The surface this nanobody covers, on a TonB C-terminal domain-containing protein, is built mostly from β-strands and mixes nonpolar with charged side chains. All structures and binding outcomes here are computational predictions, and none has been measured experimentally.

Target sequence: MPVKYLGWLVEIIYLDQSGKITKRRIQVKSIRSGLINADDLLSGQPRTFKESGLLAWLPIKTVGEGA

Starting nanobody (VHH): QVQLVESGGGLVQAGGSLTLSCVASGRTSNIDFMGWFRQAPGKEREFVAAIIPSWGGTNYADSVKGRFTISRDDAKNTVYLQMNSLKPEETAVYYCAALLDDKGNGYYDGKLYWGQGTQVTVSS

Predicted starting complex, target first:
């Protein structure tokens, strides 16, 4: 995921280590060393995603002040 | 429901090229993602490439970047994987996959639909 999406609301498709596929809307907090730290907007929980598990992403909003 | 049928697999020499096809049929309007995975003997299934129909974006595993290209034919509901400069370690069963958002709510534990797989064998 490009670092220009830092602070963005992004919709992702993610493959977890159990083999389960999820679609989530996240607010990107940091992107470093192959890891994405974000808030999962549906659950309200912070989550860390591996870039290797990130199958697709779609930026939704350019602004992070709604977080 | 969606059905996925792969074709185009076969035997190819190292350094050669091969094009895989995946035809989607059924309720294709809700597909959020289409992609390719592969599974070599004794290994776990791994991601290869993806295309997102609504956005048109693509993503690739690092091991195939610059050599593989995913594309889509809108008129045929078909996704292609062009594989160039093939290596023997890329011998695997290649699976087409699609993720559907049949609820449209922006969050779900999605189900990935799988094709039957097509064998690719790269000989030295």

Numbering runs sequentially along each chain, without an antibody scheme. Each design makes replacements in the template, the best nanobody so far.

## Design 1: Position 102

Asp102Leu exchanges a charge for a hydrophobic side chain in CDR3. The starting nanobody has no reliable placement on the target, so its contacts are unknown. The design ranks about the same and is set aside. Its placement is also uncertain.

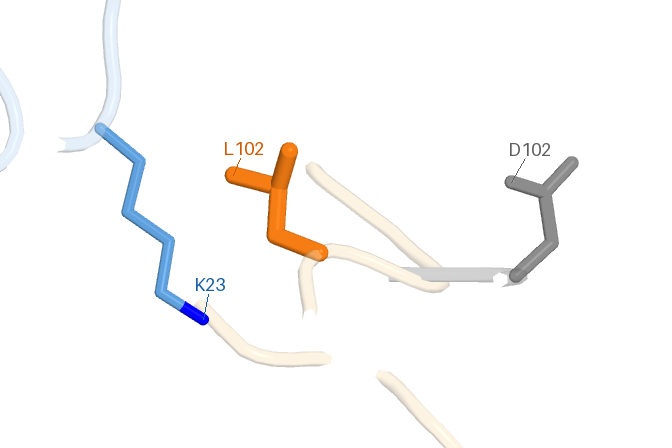
Asp102Leu near target Lys23, with the old binder laid onto the new pose (old side chain gray, new orange, target blue). These views use one predicted model apiece and draw its polar contacts as dashes; the text follows the consensus of the predictions, so the two can differ.

## Design 2: Positions 50, 99 and 109

Ala50Pro restricts the CDR2 backbone, while Leu99Phe and Asp109Tyr add aromatic rings to CDR3. Predicted binding is essentially unchanged, and the template stays. No dependable interface emerges.

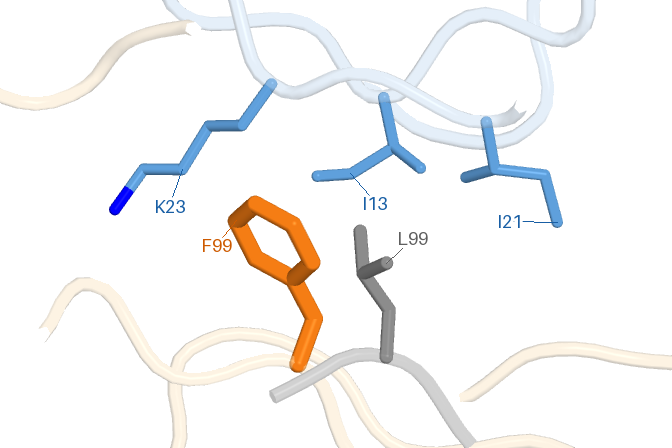
Leu99Phe with target Ile13, Ile21 and Lys23.

## Design 3: Positions 33, 59 and 110

Phe33Leu, Asn59Asp and Gly110Ile alter CDR1, CDR2 and CDR3, respectively. This combination ranks worse and is dropped. With neither molecule reliably placed, contacts cannot explain why.

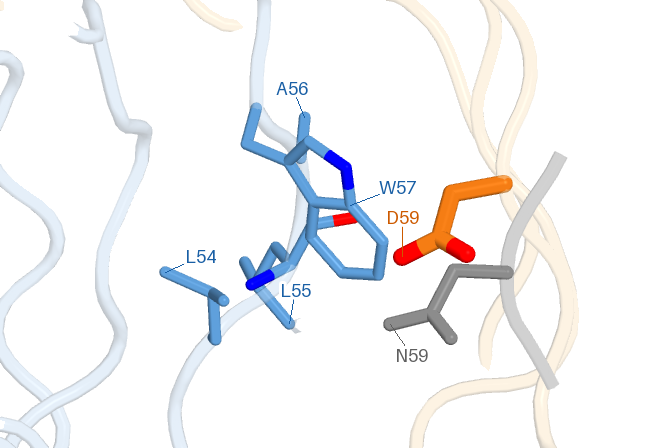
Asn59Asp with target Leu54, Leu55 and Trp57.

## Design 4: Positions 33, 101 and 108

Phe33Gly removes a CDR1 ring, while Asp101Asn and Tyr108Arg make CDR3 more positive. In silico, the design performs about as well as the template, which is retained. How it would sit on the target remains unclear.

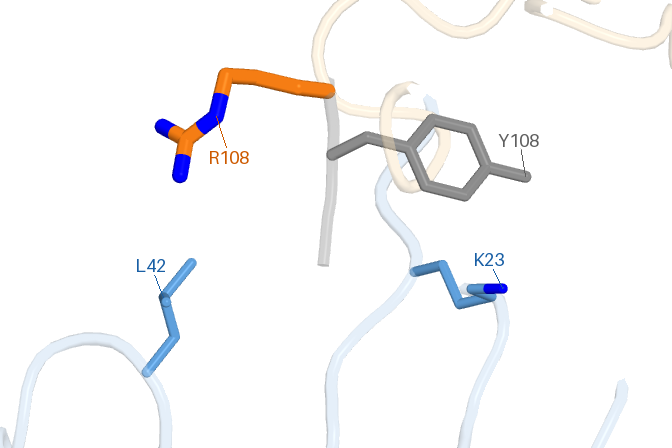
Tyr108Arg with target Lys23 and Leu42.

## Design 5: Position 52

Ile52Leu moves the branch point of a CDR2 side chain. The ranking hardly moves, so isoleucine stays. The model again offers no trustworthy contacts.

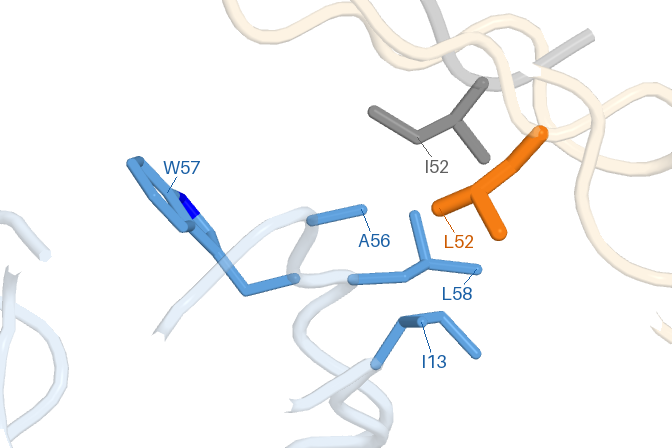
Ile52Leu with target Ile13, Ala56, Trp57 and Leu58.

## Design 6: Positions 52, 57 and 109

Ile52Val trims one CDR2 side chain, Gly57Arg adds another, and Asp109Glu lengthens an acid in CDR3. The design is predicted to bind far better and becomes the template.

An interface can now be read. Arg57 lies against target Leu58 and Pro59, and Val52 grazes target Ile13 and Ala56. Glu109 meets target Thr22 and forms a salt bridge with target Lys20. The longer side chains may help both loops reach the surface, though no single replacement can take the credit.

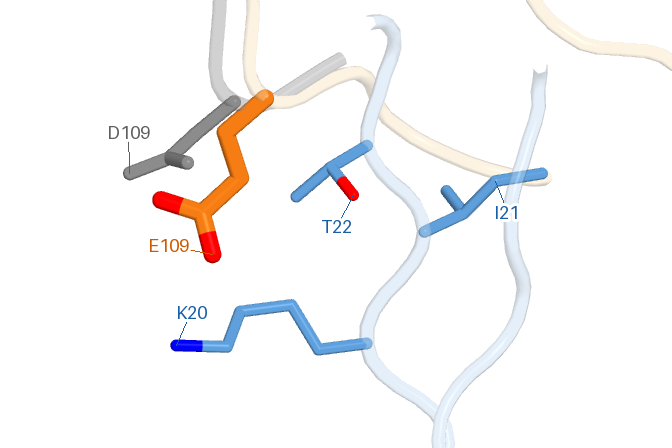
Asp109Glu with target Lys20, Ile21 and Thr22.

## Design 7: Positions 57, 59 and 107

Arg57Trp and Asn59Ile in CDR2 accompany Tyr107Asp in CDR3. In the template, Arg57 contacts target Leu58 and Pro59, Asn59 hydrogen-bonds to the target backbone at Leu54 and Leu55, and Tyr107 rests on target Arg24 and Leu42. The design underperforms in silico and is discarded.

The new tryptophan keeps only target Leu58. Ile59 touches target Ala56, but its side chain cannot hydrogen-bond, and Asp107 brings negative charge near target Glu11 and Asp40. These costs probably outweigh new hydrogen bonds from binder Ser54 and Trp55.

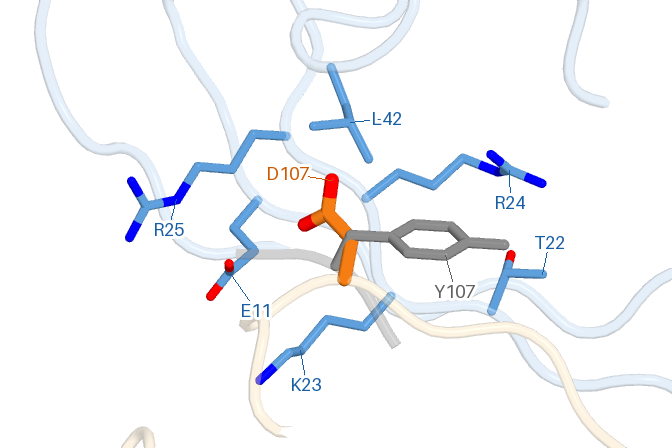
Tyr107Asp with target Glu11, Arg24 and Leu42.

## Design 8: Positions 99, 102 and 106

Leu99Gly, Asp102Leu and Gly106Pro all fall in CDR3. Leu99 sits against target Ile21, Asp102 has no lasting partner, and Gly106 skims target Glu11 and Lys23 through Arg25. Together the replacements are predicted to improve binding, and all enter the template.

Gly99 gives up its contact, but Leu102 covers target Ile13, Ile21 and Lys23, and Val52 settles onto target Ile13. Pro106 only brushes target Arg24 and may stiffen the loop. Burying the target's isoleucines plausibly helps. Since Asp102Leu alone makes little difference in design 1, any benefit seems to depend on its surroundings.

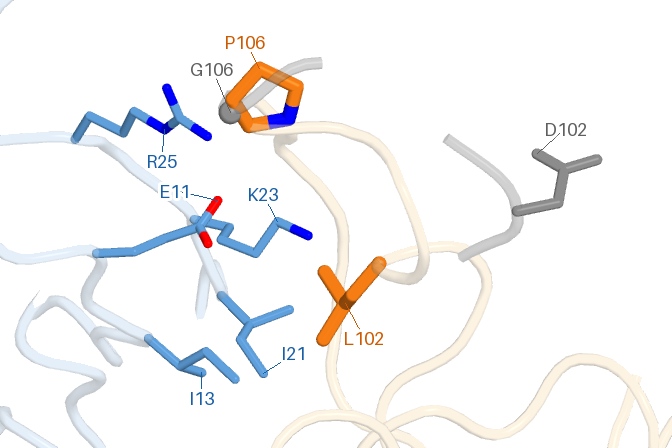
Gly106Pro and Asp102Leu with target Ile13, Ile21, Lys23 and Arg25.

## Design 9: Positions 50, 55 and 107

Ala50Phe, Trp55Phe and Tyr107Trp redistribute aromatic bulk. Ala50 lightly touches target Leu55, and Tyr107 now has no stable contact. Trp55, in CDR2, spans target Glu11 through Ile13, Lys23, and Ala56 through Leu58. The result is expected to be a far weaker binder and is not kept.

It no longer has a reliable placement. A smaller ring may fail to cover the tryptophan's patch, or Phe50 may crowd the interface.

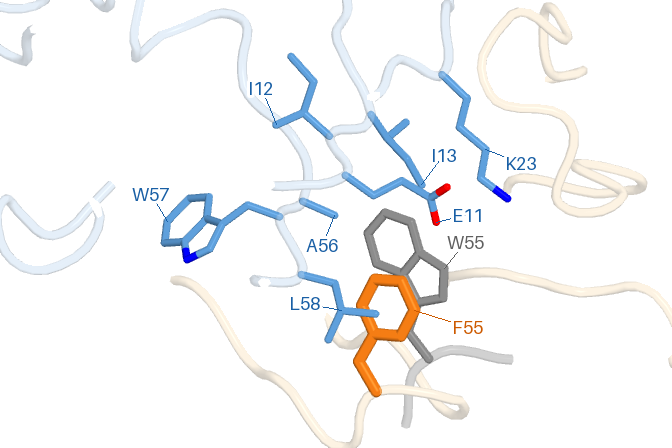
Trp55Phe with target Glu11, Ile13, Trp57 and Leu58.

## Design 10: Positions 33 and 107

Phe33Ser removes a ring lying on target Ile13, Ile21 and Leu55, while Tyr107Arg changes a residue without a steady partner. The pair ranks far worse, so the template stands.

The model loses its defined binding mode. Small, polar serine probably leaves the hydrophobic patch uncovered, although the arginine could also contribute.

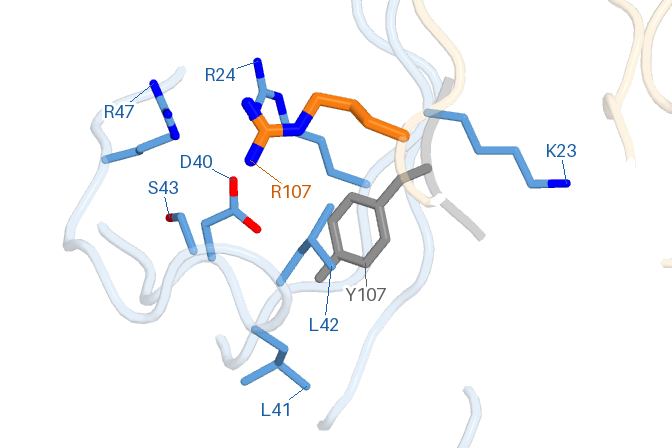
Tyr107Arg with target Lys23, Arg24, Asp40 and Leu42.

## Design 11: Positions 102, 104 and 109

Leu102Pro, Gly104Leu and Glu109Asp revisit CDR3. Leu102 covers target Ile13, Ile21 and Lys23, Gly104 grazes that lysine, and Glu109 leans on target Lys20. The set is predicted to impair binding and is dropped.

Neither Pro102 nor Leu104 holds a contact. Asp109 forms a salt bridge with target Lys20 and Pro106 reaches target Leu42, but these apparently cannot make up for the lost leucine packing.

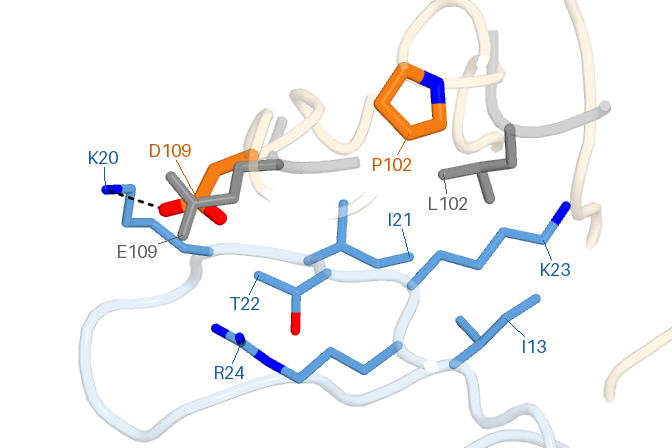
Glu109Asp and Leu102Pro with target Ile13, Lys20, Ile21 and Lys23.

## Design 12: Positions 102, 108 and 112

Leu102Tyr replaces the same leucine, alongside Tyr108His and Leu112Arg in CDR3. Tyr108 skims target Ile21 and Thr22, while Leu112 rests on target Leu15 and Ile21. This design is predicted to bind far worse and is set aside.

Tyr102 finds no lasting partner, and Arg112 leaves target Leu15 while bonding to the backbone of target Gly19. His108 and Asp101 engage target Lys23, but Arg57 and Gly110 lose their hydrogen bonds to the target backbone. Larger, more polar residues in place of the leucines may unseat the loops.

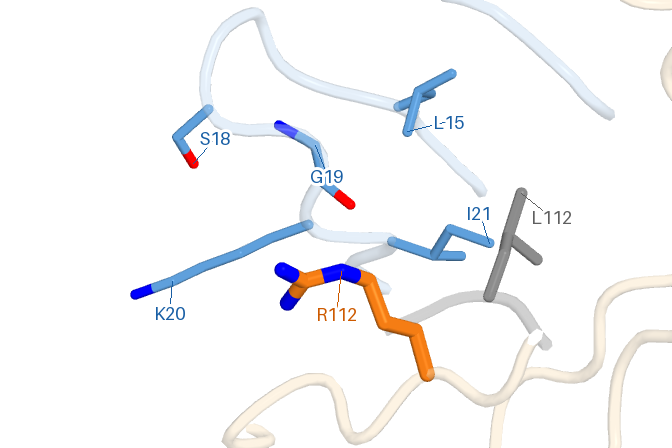
Leu112Arg with target Leu15, Gly19 and Ile21.

## Design 13: Positions 59, 103 and 108

Asn59Asp comes with Lys103Asn and Tyr108Phe. Asn59 bonds to the backbone of target Leu55 and lies against target Trp57. Lys103 just reaches target Lys23, and Tyr108 grazes target Ile21 and Thr22. The design underperforms heavily in silico and is discarded.

Asp59 loses the bond and keeps only glancing contacts, while Asn103 bonds to target Lys23 and Phe108 remains peripheral. A likely cause is that aspartate, unlike asparagine, cannot donate a hydrogen bond to a backbone carbonyl.

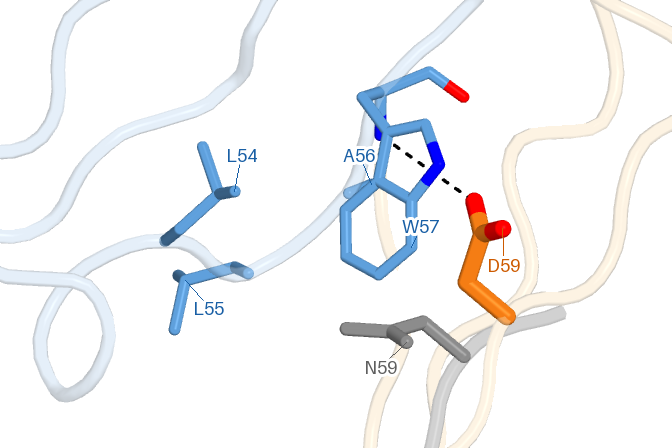
Asn59Asp beside target Leu55, Ala56 and Trp57.

## Design 14: Positions 59, 107 and 109

Asn59Asp again replaces the backbone-binding amide, now with Tyr107Ser at an unengaged position and Glu109Ala next to target Lys20. It ranks far worse, leaving the template unchanged.

Asp59 shifts to target Ala56 without the backbone bond, Ser107 stays free, and Ala109 still touches the lysine. The shared replacement in designs 13 and 14 casts suspicion on Asp59, though neither isolates it.

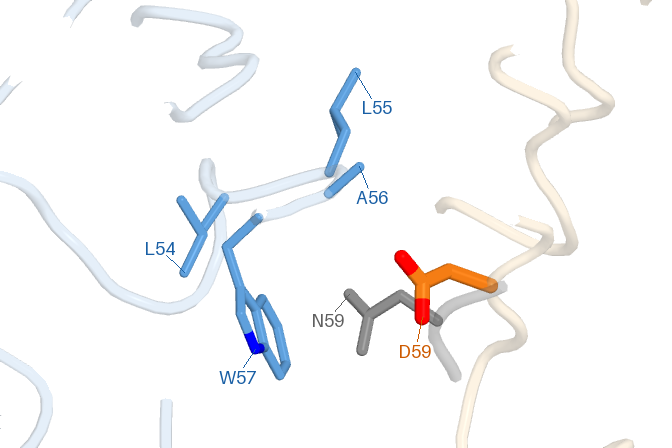
Asn59Asp with target Leu54 through Trp57.

## Design 15: Positions 55, 59 and 107

Trp55Arg, Asn59Ser and Tyr107Asp replace the broadly packed ring, the backbone-binding amide and the free tyrosine. A much weaker binder is expected, and none is carried forward.

No dependable placement survives. As in design 9, losing the tryptophan's wide, flat surface is a plausible cause, though the other replacements may share the blame.

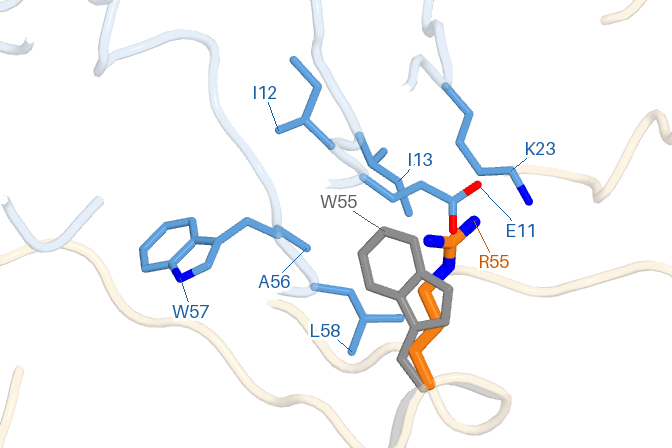
Trp55Arg, laid onto the template's pose, with target Glu11, Ile13, Trp57 and Leu58.

## Design 16: Position 33

Phe33Ile puts a branched aliphatic side chain where the ring meets target Ile13, Ile21 and Leu55. It outperforms the template in silico and takes its place.

Ile33 keeps target Ile13 and Leu55 but releases target Ile21, while Pro106 gains target Leu42. Here the credit belongs to one replacement. A smaller residue that remains hydrophobic may let the neighboring loops settle more comfortably.

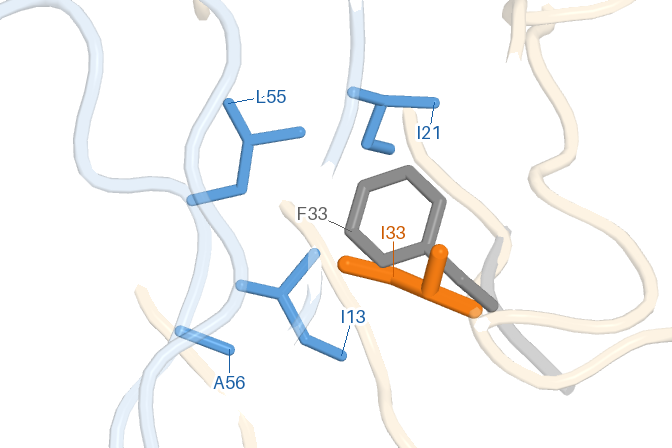
Phe33Ile with target Ile13, Ile21 and Leu55.

## Design 17: Positions 50, 52 and 102

Ala50Asn, Val52Ile and Leu102Ile come next. Ala50 brushes target Leu55, Val52 contacts target Ile13, and Leu102 covers target Ile13, Ile21 and Lys23. They are predicted to impair binding severely and are dropped.

Asn50 and Ile102 gain hydrogen bonds, but Ile52 moves to target Ala56 and Ile102 loses target Ile21. Binder Phe47 also parts from target Leu55, and binder Trp55 from target Ile12 and Lys23. The new bonds seem a poor trade for close nonpolar fit.

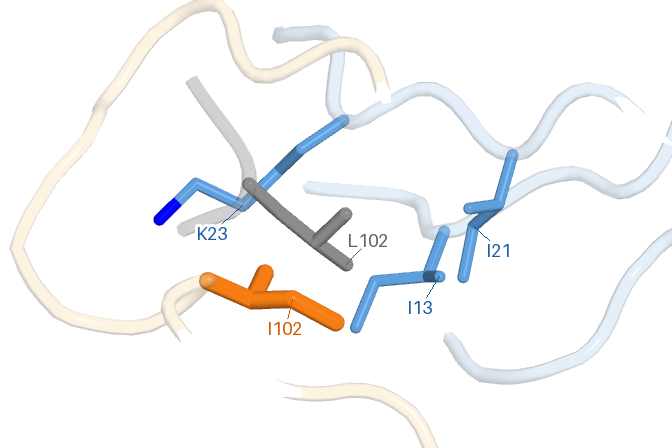
Leu102Ile with target Ile13, Ile21 and Lys23.

## Design 18: Positions 30 and 111

Asn30Ser changes a CDR1 residue with no stable contact, and Lys111Leu a CDR3 residue grazing target Gly19 and Ile21. The design ranks better and becomes the template.

Ser30 remains free, and Leu111 only skims target Ile21. Leu102 gains target Thr22, yet Glu109 loses its salt bridge and Leu112 leaves target Leu15. These contacts do not clearly explain the gain.

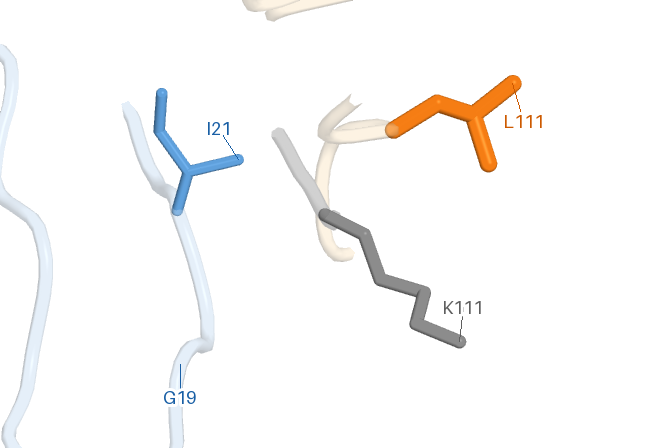
Lys111Leu with target Gly19 and Ile21.

## What the predictions favor

Design 18 is the best overall and is predicted to bind far better than the start, with a confidently modeled interface. It carries Asn30Ser, Phe33Ile, Ile52Val, Gly57Arg, Leu99Gly, Asp102Leu, Gly106Pro, Asp109Glu and Lys111Leu.

Final sequence: QVQLVESGGGLVQAGGSLTLSCVASGRTSSIDIMGWFRQAPGKEREFVAAIVPSWGRTNYADSVKGRFTISRDDAKNTVYLQMNSLKPEETAVYYCAAGLDLKGNPYYEGLLYWGQGTQVTVSS

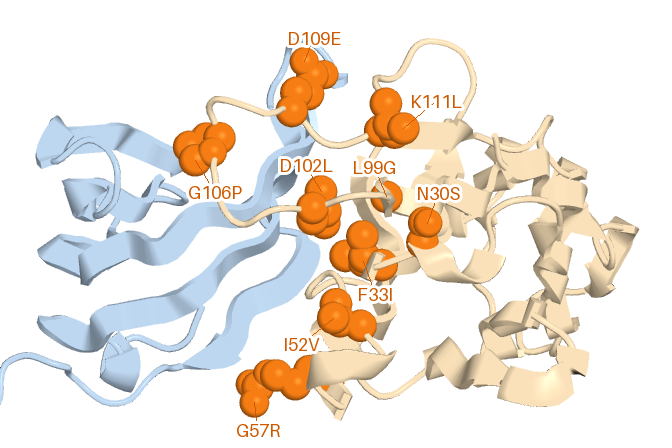
The final complex, with the target pale blue, the binder pale orange and side chains that differ from the start as orange spheres.

The predictions favor closely fitted hydrophobic cover for target Ile13, Leu15, Ile21 and Leu55. The binder supplies it through Ile33, Val52, Leu102 and Leu112, with framework Phe37 and Phe47. Alongside, a broad tryptophan at binder position 55 spans the strands, and Pro106 rests on target Arg24 and Leu42.

They also favor hydrogen bonds to the target's backbone: from the Asn59 amide to target Leu54 and Leu55, from Arg57 to target Trp57, and from the Gly110 backbone to target Ile21. Glu109 lies against target Lys20, but its salt bridge appears dispensable.

The warnings come from combined replacements and are therefore less certain. Avoid replacing binder Trp55 or Asn59, making position 33 small and polar, reshaping Leu102, or placing an acid near target Glu11 and Asp40. In these models, extra polar contacts do not compensate for disturbed hydrophobic packing.